# Nanobody variants against a Lachnospiraceae PqqD family protein

The target was a PqqD family protein from Lachnospiraceae. Its binding site combined a short strand, the loop preceding it and one face of a helix. All structures and effects on binding were computed, and none was tested experimentally.

Target sequence: MERDEKSSVTLSSSETQEHLPEGTKEENVRVFRANPNFLLREVAGESVLVPVGEAGMFENSVISLNETCSFLWKLFQEPRSAEDVIAEARKEYSDPDGEMEQGIKDFIREYLQYGLLKEE

Starting nanobody sequence: QGQLVESGGGLVQPGGSLRLSCADAGDISGVIYMAWYRQAPGKERELVAKIYSDGSIEYADFVKGRFTISRDNAKSTLYLQMNSLKPEDTAMYYCARQQGIGRLIYITLWGQGTRVTVSA

This is the structural model for those sequences.
Amino acid sequence: MERDEKSSVTLSSSETQEHLPEGTKEENVRVFRANPNFLLREVAGESVLVPVGEAGMFENSVISLNETCSFLWKLFQEPRSAEDVIAEARKEYSDPDGEMEQGIKDFIREYLQYGLLKEE
Amino acid sequence: QGQLVESGGGLVQPGGSLRLSCADAGDISGVIYMAWYRQAPGKERELVAKIYSDGSIEYADFVKGRFTISRDNAKSTLYLQMNSLKPEDTAMYYCARQQGIGRLIYITLWGQGTRVTVSA
Repeated sequence: MERDEKSSVTLSSSETQEHLPEGTKEENVRVFRANPNFLLREVAGESVLVPVGEAGMFENSVISLNETCSFLWKLFQEPRSAEDVIAEARKEYSDPDGEMEQGIKDFIREYLQYGLLKEE
Repeated sequence: QGQLVESGGGLVQPGGSLRLSCADAGDISGVIYMAWYRQAPGKERELVAKIYSDGSIEYADFVKGRFTISRDNAKSTLYLQMNSLKPEDTAMYYCARQQGIGRLIYITLWGQGTRVTVSA
């Protein structure tokens, strides 16, 4: 049975609104990058992040990525803003329900919370 | 996270049987599946059997009805009953557990493995 792309677990919305202050005098664009202590690998046909340095709570674990999370992870190999990543995602995926932007923001928020992304 | 401890490996003649056990002392909140993998010398790790939290089961094609995966929830133990063993089943056998952390992060924990040798 095929699965709905929208029901892919990685972009579903259950967000907490992030309140970004209106910059101190100008807009400050937040920029994020993948934590270099985690490398993307294929293990037994599955895309995973493997700790290769200080891993915190992920010691002795690998993190499973679906296709969408793997796509976003690859984009964050370079420092990028949320807006940059949203623009890149629009080139590759349709967004019929208008949930892509929030899904990407949710990804960034959670991956920052668990130390998988770093803010620069 | 947590710890997975495999046991039950050993040396057995072709046609023999073994039952592998995996003791799972960790927090199983959010478990998606448990599985057995194997890795023969010089080969990549491959799936043997997987049991999902809803009870559905997948077997690799090479199993061909010879192995049975099961879980005893009361004992927090995963089993692999291996019958009609062949020399090509010689490998390290690893227990694994995948579970969700947060909404978007899925980790897989691995045990240290138990060795199975099938030799005349």

The starting binder, which served as the first lead, engaged the site through CDR3. Its Y106 and T108 formed backbone hydrogen bonds with target strand residues S64 and V62, while its L104 and I105 lay against the helix around target E110. Each design was made from the current lead and compared with it.

## The helix face and adjoining strand

The binder was first modified through L104H+I105K, and its predicted affinity fell sharply. L104 had rested against target T10, D106, F107 and E110, and I105 against E110, Y111, Y114 and L116. The variant could not be placed reliably. Polar side chains probably suited this largely hydrophobic surface poorly, although the two mutations were not separated.

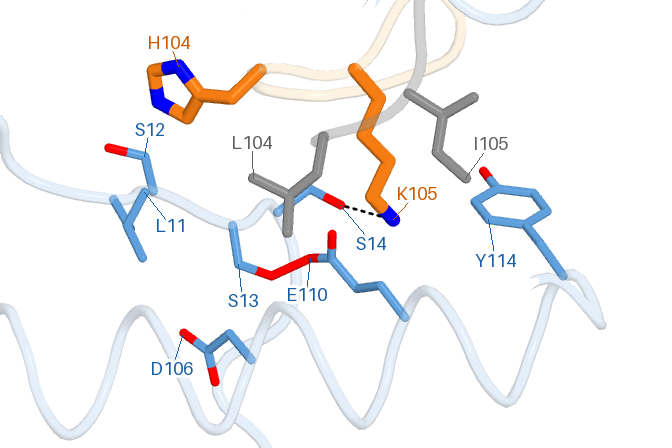
L104H+I105K near target D106, E110 and Y114, with old side chains gray, new ones orange and target residues blue. These views use one predicted model apiece and draw its polar contacts as dashes; only those that persist from model to model count as bonds in the text.

In models of the complex, the L104I+Y106F design bound about as favorably as the current lead and was not retained. I104 touched target F107, E110 and Y111, F106 touched target K6 and S7, and both kept their backbone hydrogen bonds. Binder I101 lost target M57, but these conservative changes appeared tolerable together.

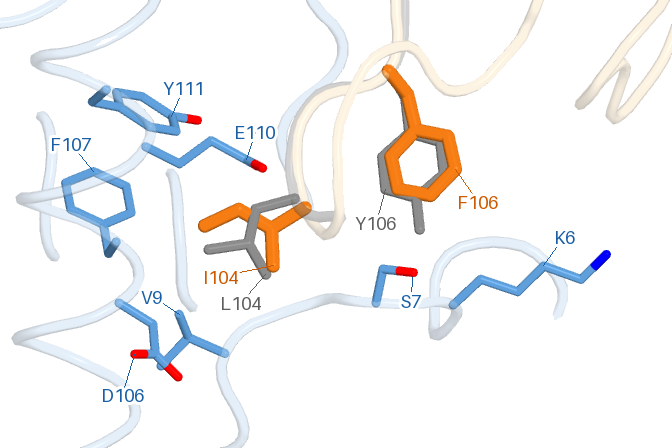
L104I+Y106F beside target K6, S7, F107, E110 and Y111.

The R103Y+I107R design was predicted to associate more readily and became the current lead. Position 103 kept its backbone bond to target E110. R107 preserved the isoleucine's contact with target F58 and added packing and a hydrogen bond to S61, while binder I105 gained target I63. Arginine's aliphatic stem and polar tip plausibly suited this mixed surface, but neither mutation was tested alone.

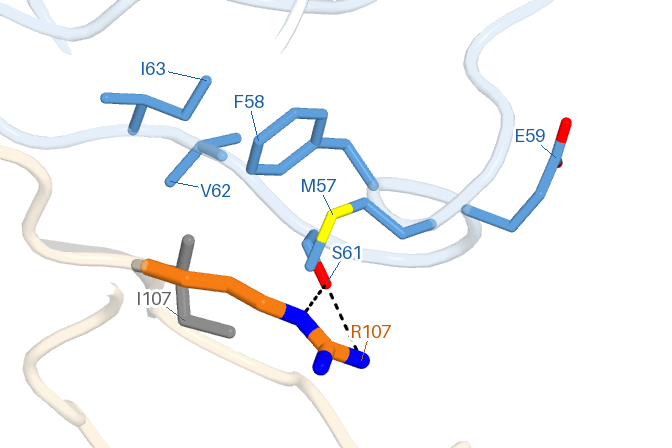
I107R beside target M57, F58 and S61.

With G102Y+Y106F, the binder was expected to hold the target far less firmly. G102 had only grazed target E110 and Y114, while Y106 had touched target E5 and bonded to S64. No dependable complex emerged. Since Y106F had been tolerated earlier, suspicion fell on the loss of glycine.

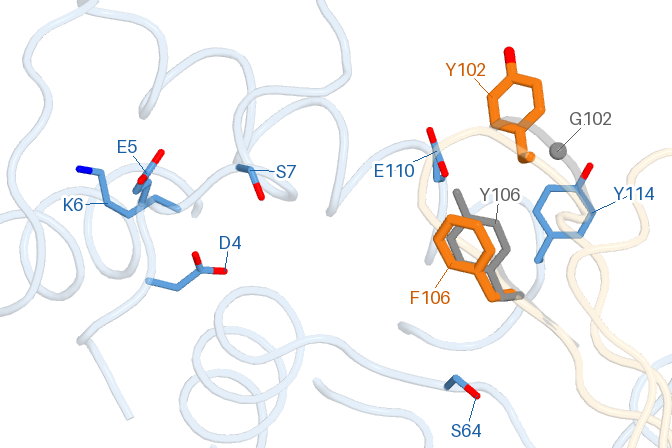
G102Y+Y106F near target E5, S64, E110 and Y114.

## The strand, its preceding loop and the periphery

Predicted binding after S56P+T108A deteriorated greatly. Neither residue at CDR2 position 56 made a lasting target contact, and A108 kept the backbone bond to target V62, so the contacts did not explain the loss. Proline may have strained CDR2, or alanine may have supported an extended strand less well than β-branched threonine.

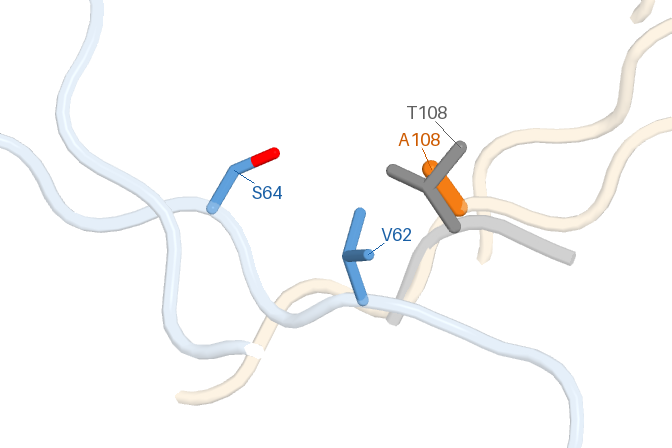
T108A opposite target V62 and S64.

The lead was next altered through R107I+L109Y, and its computed affinity fell. I107 still touched target F58 and S61 but lacked the hydrogen bond to S61, and position 109 shifted from target N60 to S61. Binder I101 and I105 also lost target M57 and F58, respectively, suggesting a looser fit against the loop.

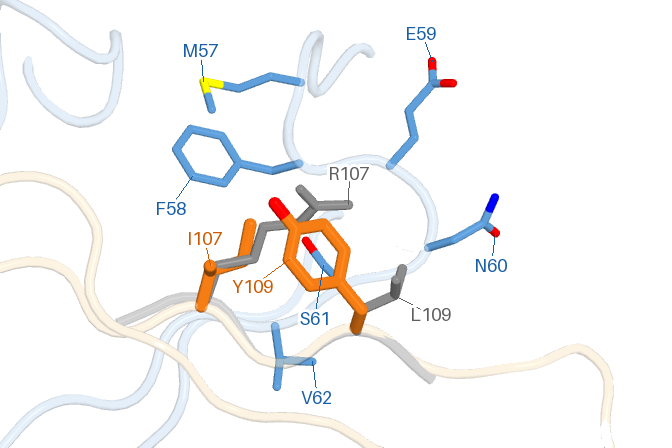
R107I+L109Y beside target F58, N60 and S61.

In the modeled complex, L109Y alone also bound less favorably than the current lead. Tyrosine again exchanged target N60 for S61, and a new hydrogen bond from binder Q98 to target E46 did not compensate. The larger ring apparently fitted this loop less well than leucine.

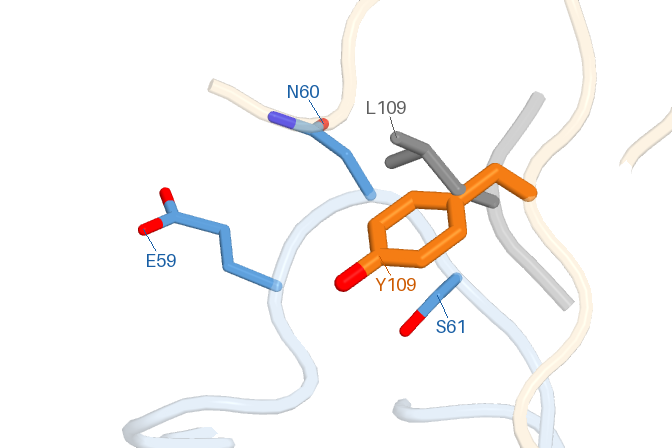
L109Y beside target E59, N60 and S61.

The Y33R design was predicted to associate less readily than the current lead. Neither side chain at this CDR1 position touched the target consistently, but binder Q98 lost its hydrogen bond to target S64. The effect may have been indirect, through the positioning of CDR3.

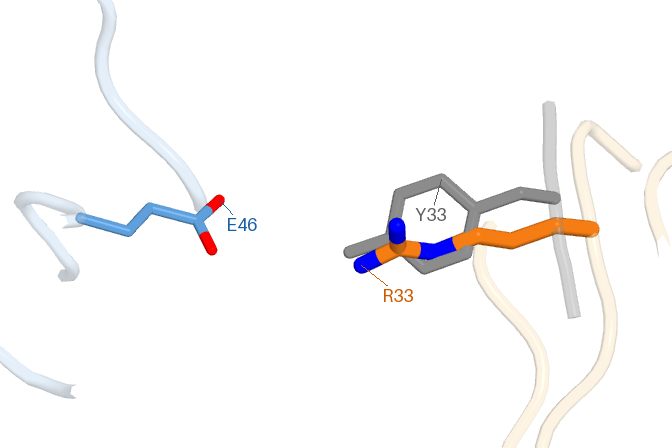
Y33R near target E46.

With Y106V+L109K, the binder held the target more firmly in the predictions, and this design became the current lead. V106 gave up the tyrosine's contact with target E5 and packed against S64 while keeping the backbone bond. K109 replaced contact with target N60 by a hydrogen bond to the E59 backbone. Binder I105 gained a backbone bond to target E110, and Q98 lost its bond to S64.

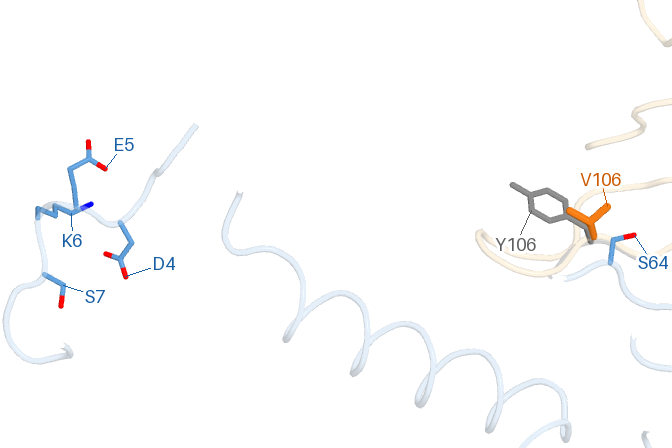
Y106V near target E5 and S64.

Modeled binding after the reversion K109L improved further, and it was carried forward. Leucine recovered target N60 at the expense of the E59 bond, suggesting that aliphatic packing was worth more here. The new lead differed from the R103Y+I107R design only by Y106V, which isolated valine as beneficial. Its β-branched side chain probably favored the extended backbone that paired with the target strand.

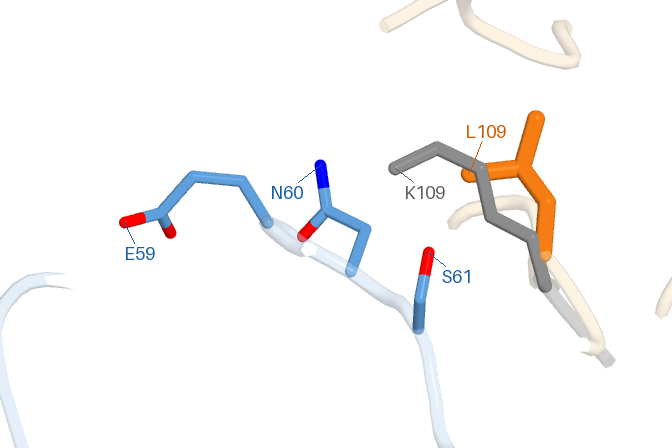
K109L beside target E59, N60 and S61, with the old binder laid onto the new pose.

## The CDR3 turn and its neighbors

The binder was then changed through G102Y alone, and its predicted affinity dropped steeply. Tyrosine packed against target E110 and Y114, which glycine had scarcely reached. Binder Q98 and L104 gained target S64 and D106, respectively, but I105 lost I63. Added contact thus did not ensure a better design, perhaps because the turn needed glycine's small size or backbone freedom.

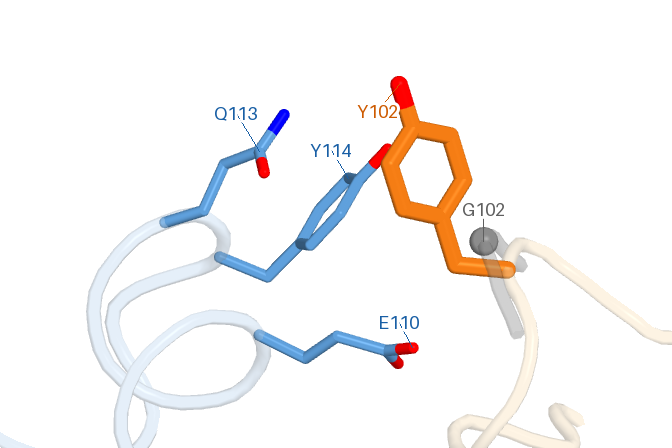
G102Y beside target E110, Q113 and Y114.

In models of the complex, the G102S+R107I design bound less favorably than the current lead. S102 hydrogen-bonded to target E110 and touched Y114, whereas I107 lacked the bond that arginine made to the target M57 backbone in this lead. Binder I101 lost target M57, and I105 lost F58 and I63. Either mutation could have disturbed this hydrophobic packing.

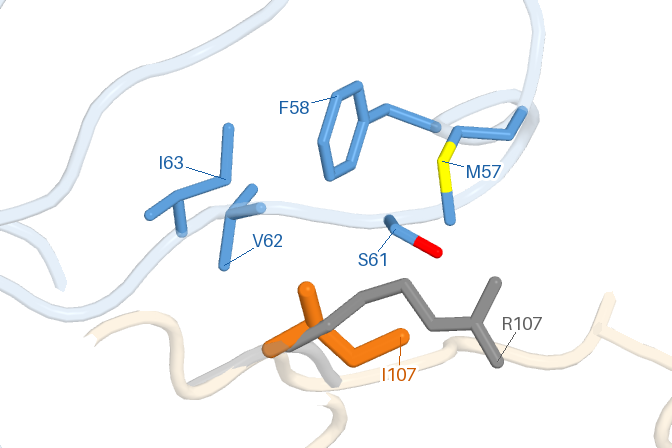
R107I beside target M57, F58, S61 and I63.

The G102R+L109P design was computed to associate far less readily. It replaced both the glycine near target E110 and Y114 and the leucine on target N60, and its binding geometry was uncertain. Arginine may have crowded the turn, while proline may have distorted the paired strand.

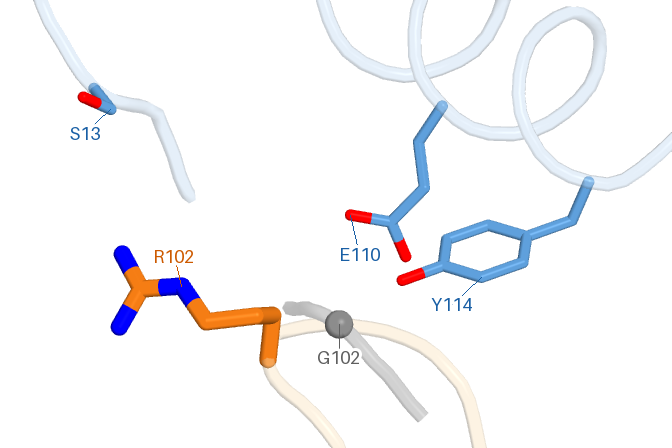
G102R near target S13, E110 and Y114, with the variant laid onto the earlier design's pose.

With I101F, the binder was predicted to hold the target much less firmly. Phenylalanine touched target M57 and Y114 just as isoleucine had, but binder I105 lost target I63. The ring may have displaced CDR3, although the contacts alone hardly accounted for so large an effect.

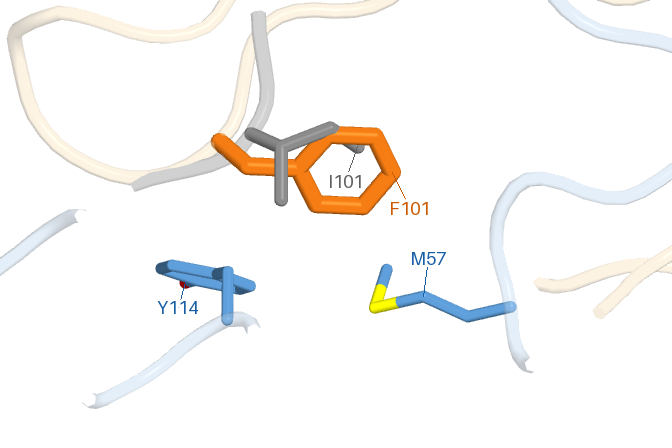
I101F beside target M57 and Y114.

Expected binding after Y103R+R107T remained comparable, and the lead was unchanged. R103 kept the backbone bond to target E110. T107 retained target F58 but not M57 or S61, and binder I105 lost target I63. Neither Y103 nor R107 therefore seemed indispensable, at least when both were replaced together.

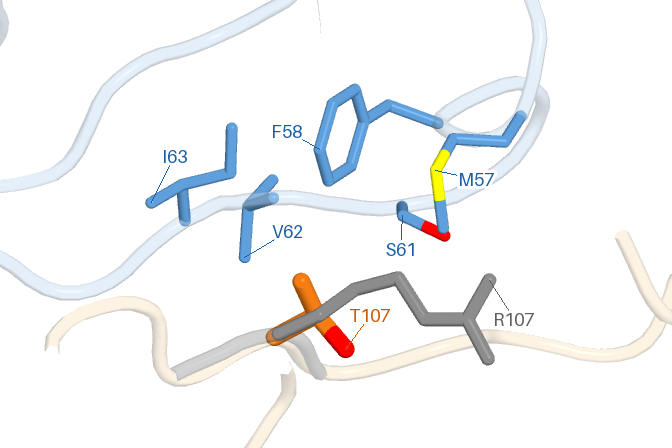
R107T beside target M57, F58 and S61.

When the binder was modified through Y103R+V106N, its computed affinity fell sharply. N106 kept the backbone bond to target S64 but lost valine's packing there. A salt bridge from R103 to target D106 and a restored bond from binder Q98 to target S64 did not compensate. Because Y103R had just been tolerated, the likelier cause was asparagine, which is polar and a poor strand former.

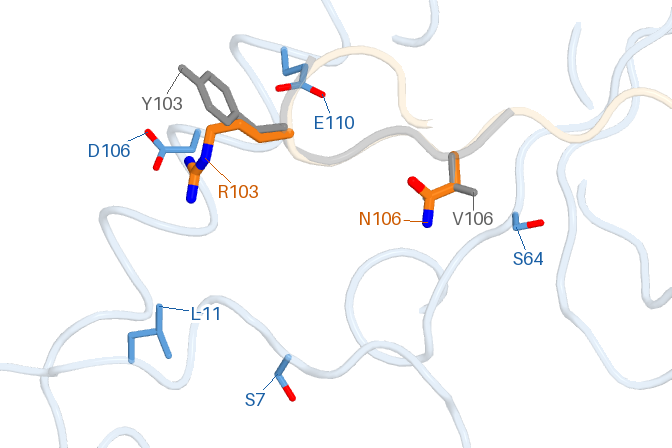
Y103R+V106N near target S64, D106 and E110.

## The interface as a whole

The best design carried R103Y+Y106V+I107R and was predicted to bind far better than the starting nanobody, with a confidently modeled interface.

Final nanobody sequence: QGQLVESGGGLVQPGGSLRLSCADAGDISGVIYMAWYRQAPGKERELVAKIYSDGSIEYADFVKGRFTISRDNAKSTLYLQMNSLKPEDTAMYYCARQQGIGYLIVRTLWGQGTRVTVSA

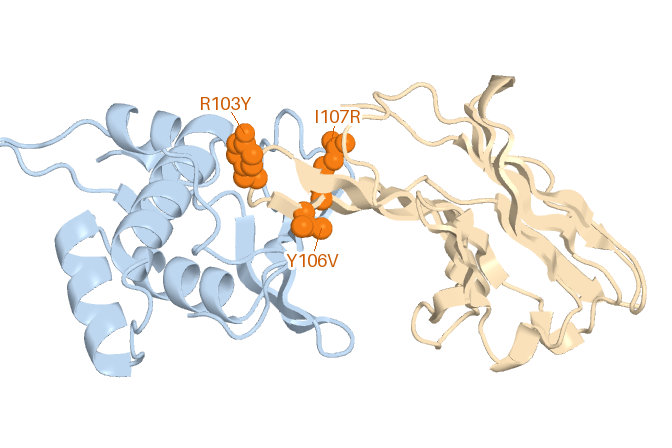
The final complex, with the target pale blue, the binder pale orange and side chains that differ from the start as orange spheres.

The predictions favored a binder that paired with the target strand while presenting aliphatic side chains to the helix. The backbones of binder V106, T108 and framework W110 bonded to target S64, V62 and N60, and those of binder residues 103 to 105 bonded to target E110. Binder I105 occupied the hydrophobic center among target F58, I63, Y111, Y114 and L116, flanked by I101 and by leucine or isoleucine at 104.

Elsewhere in the binder, the models preferred glycine at 102, valine at 106 and leucine at 109. Position 107 appeared best served by a side chain that touched target F58 and carried a polar group, as arginine and threonine did, although it was never varied alone. Position 103 accepted tyrosine or arginine. The predictions argued against aromatic rings at 101, 102 and 109 and arginine at 33. On the less certain evidence of paired mutations, they also disfavored H104 with K105, asparagine at 106, alanine at 108 and proline at 56 or 109.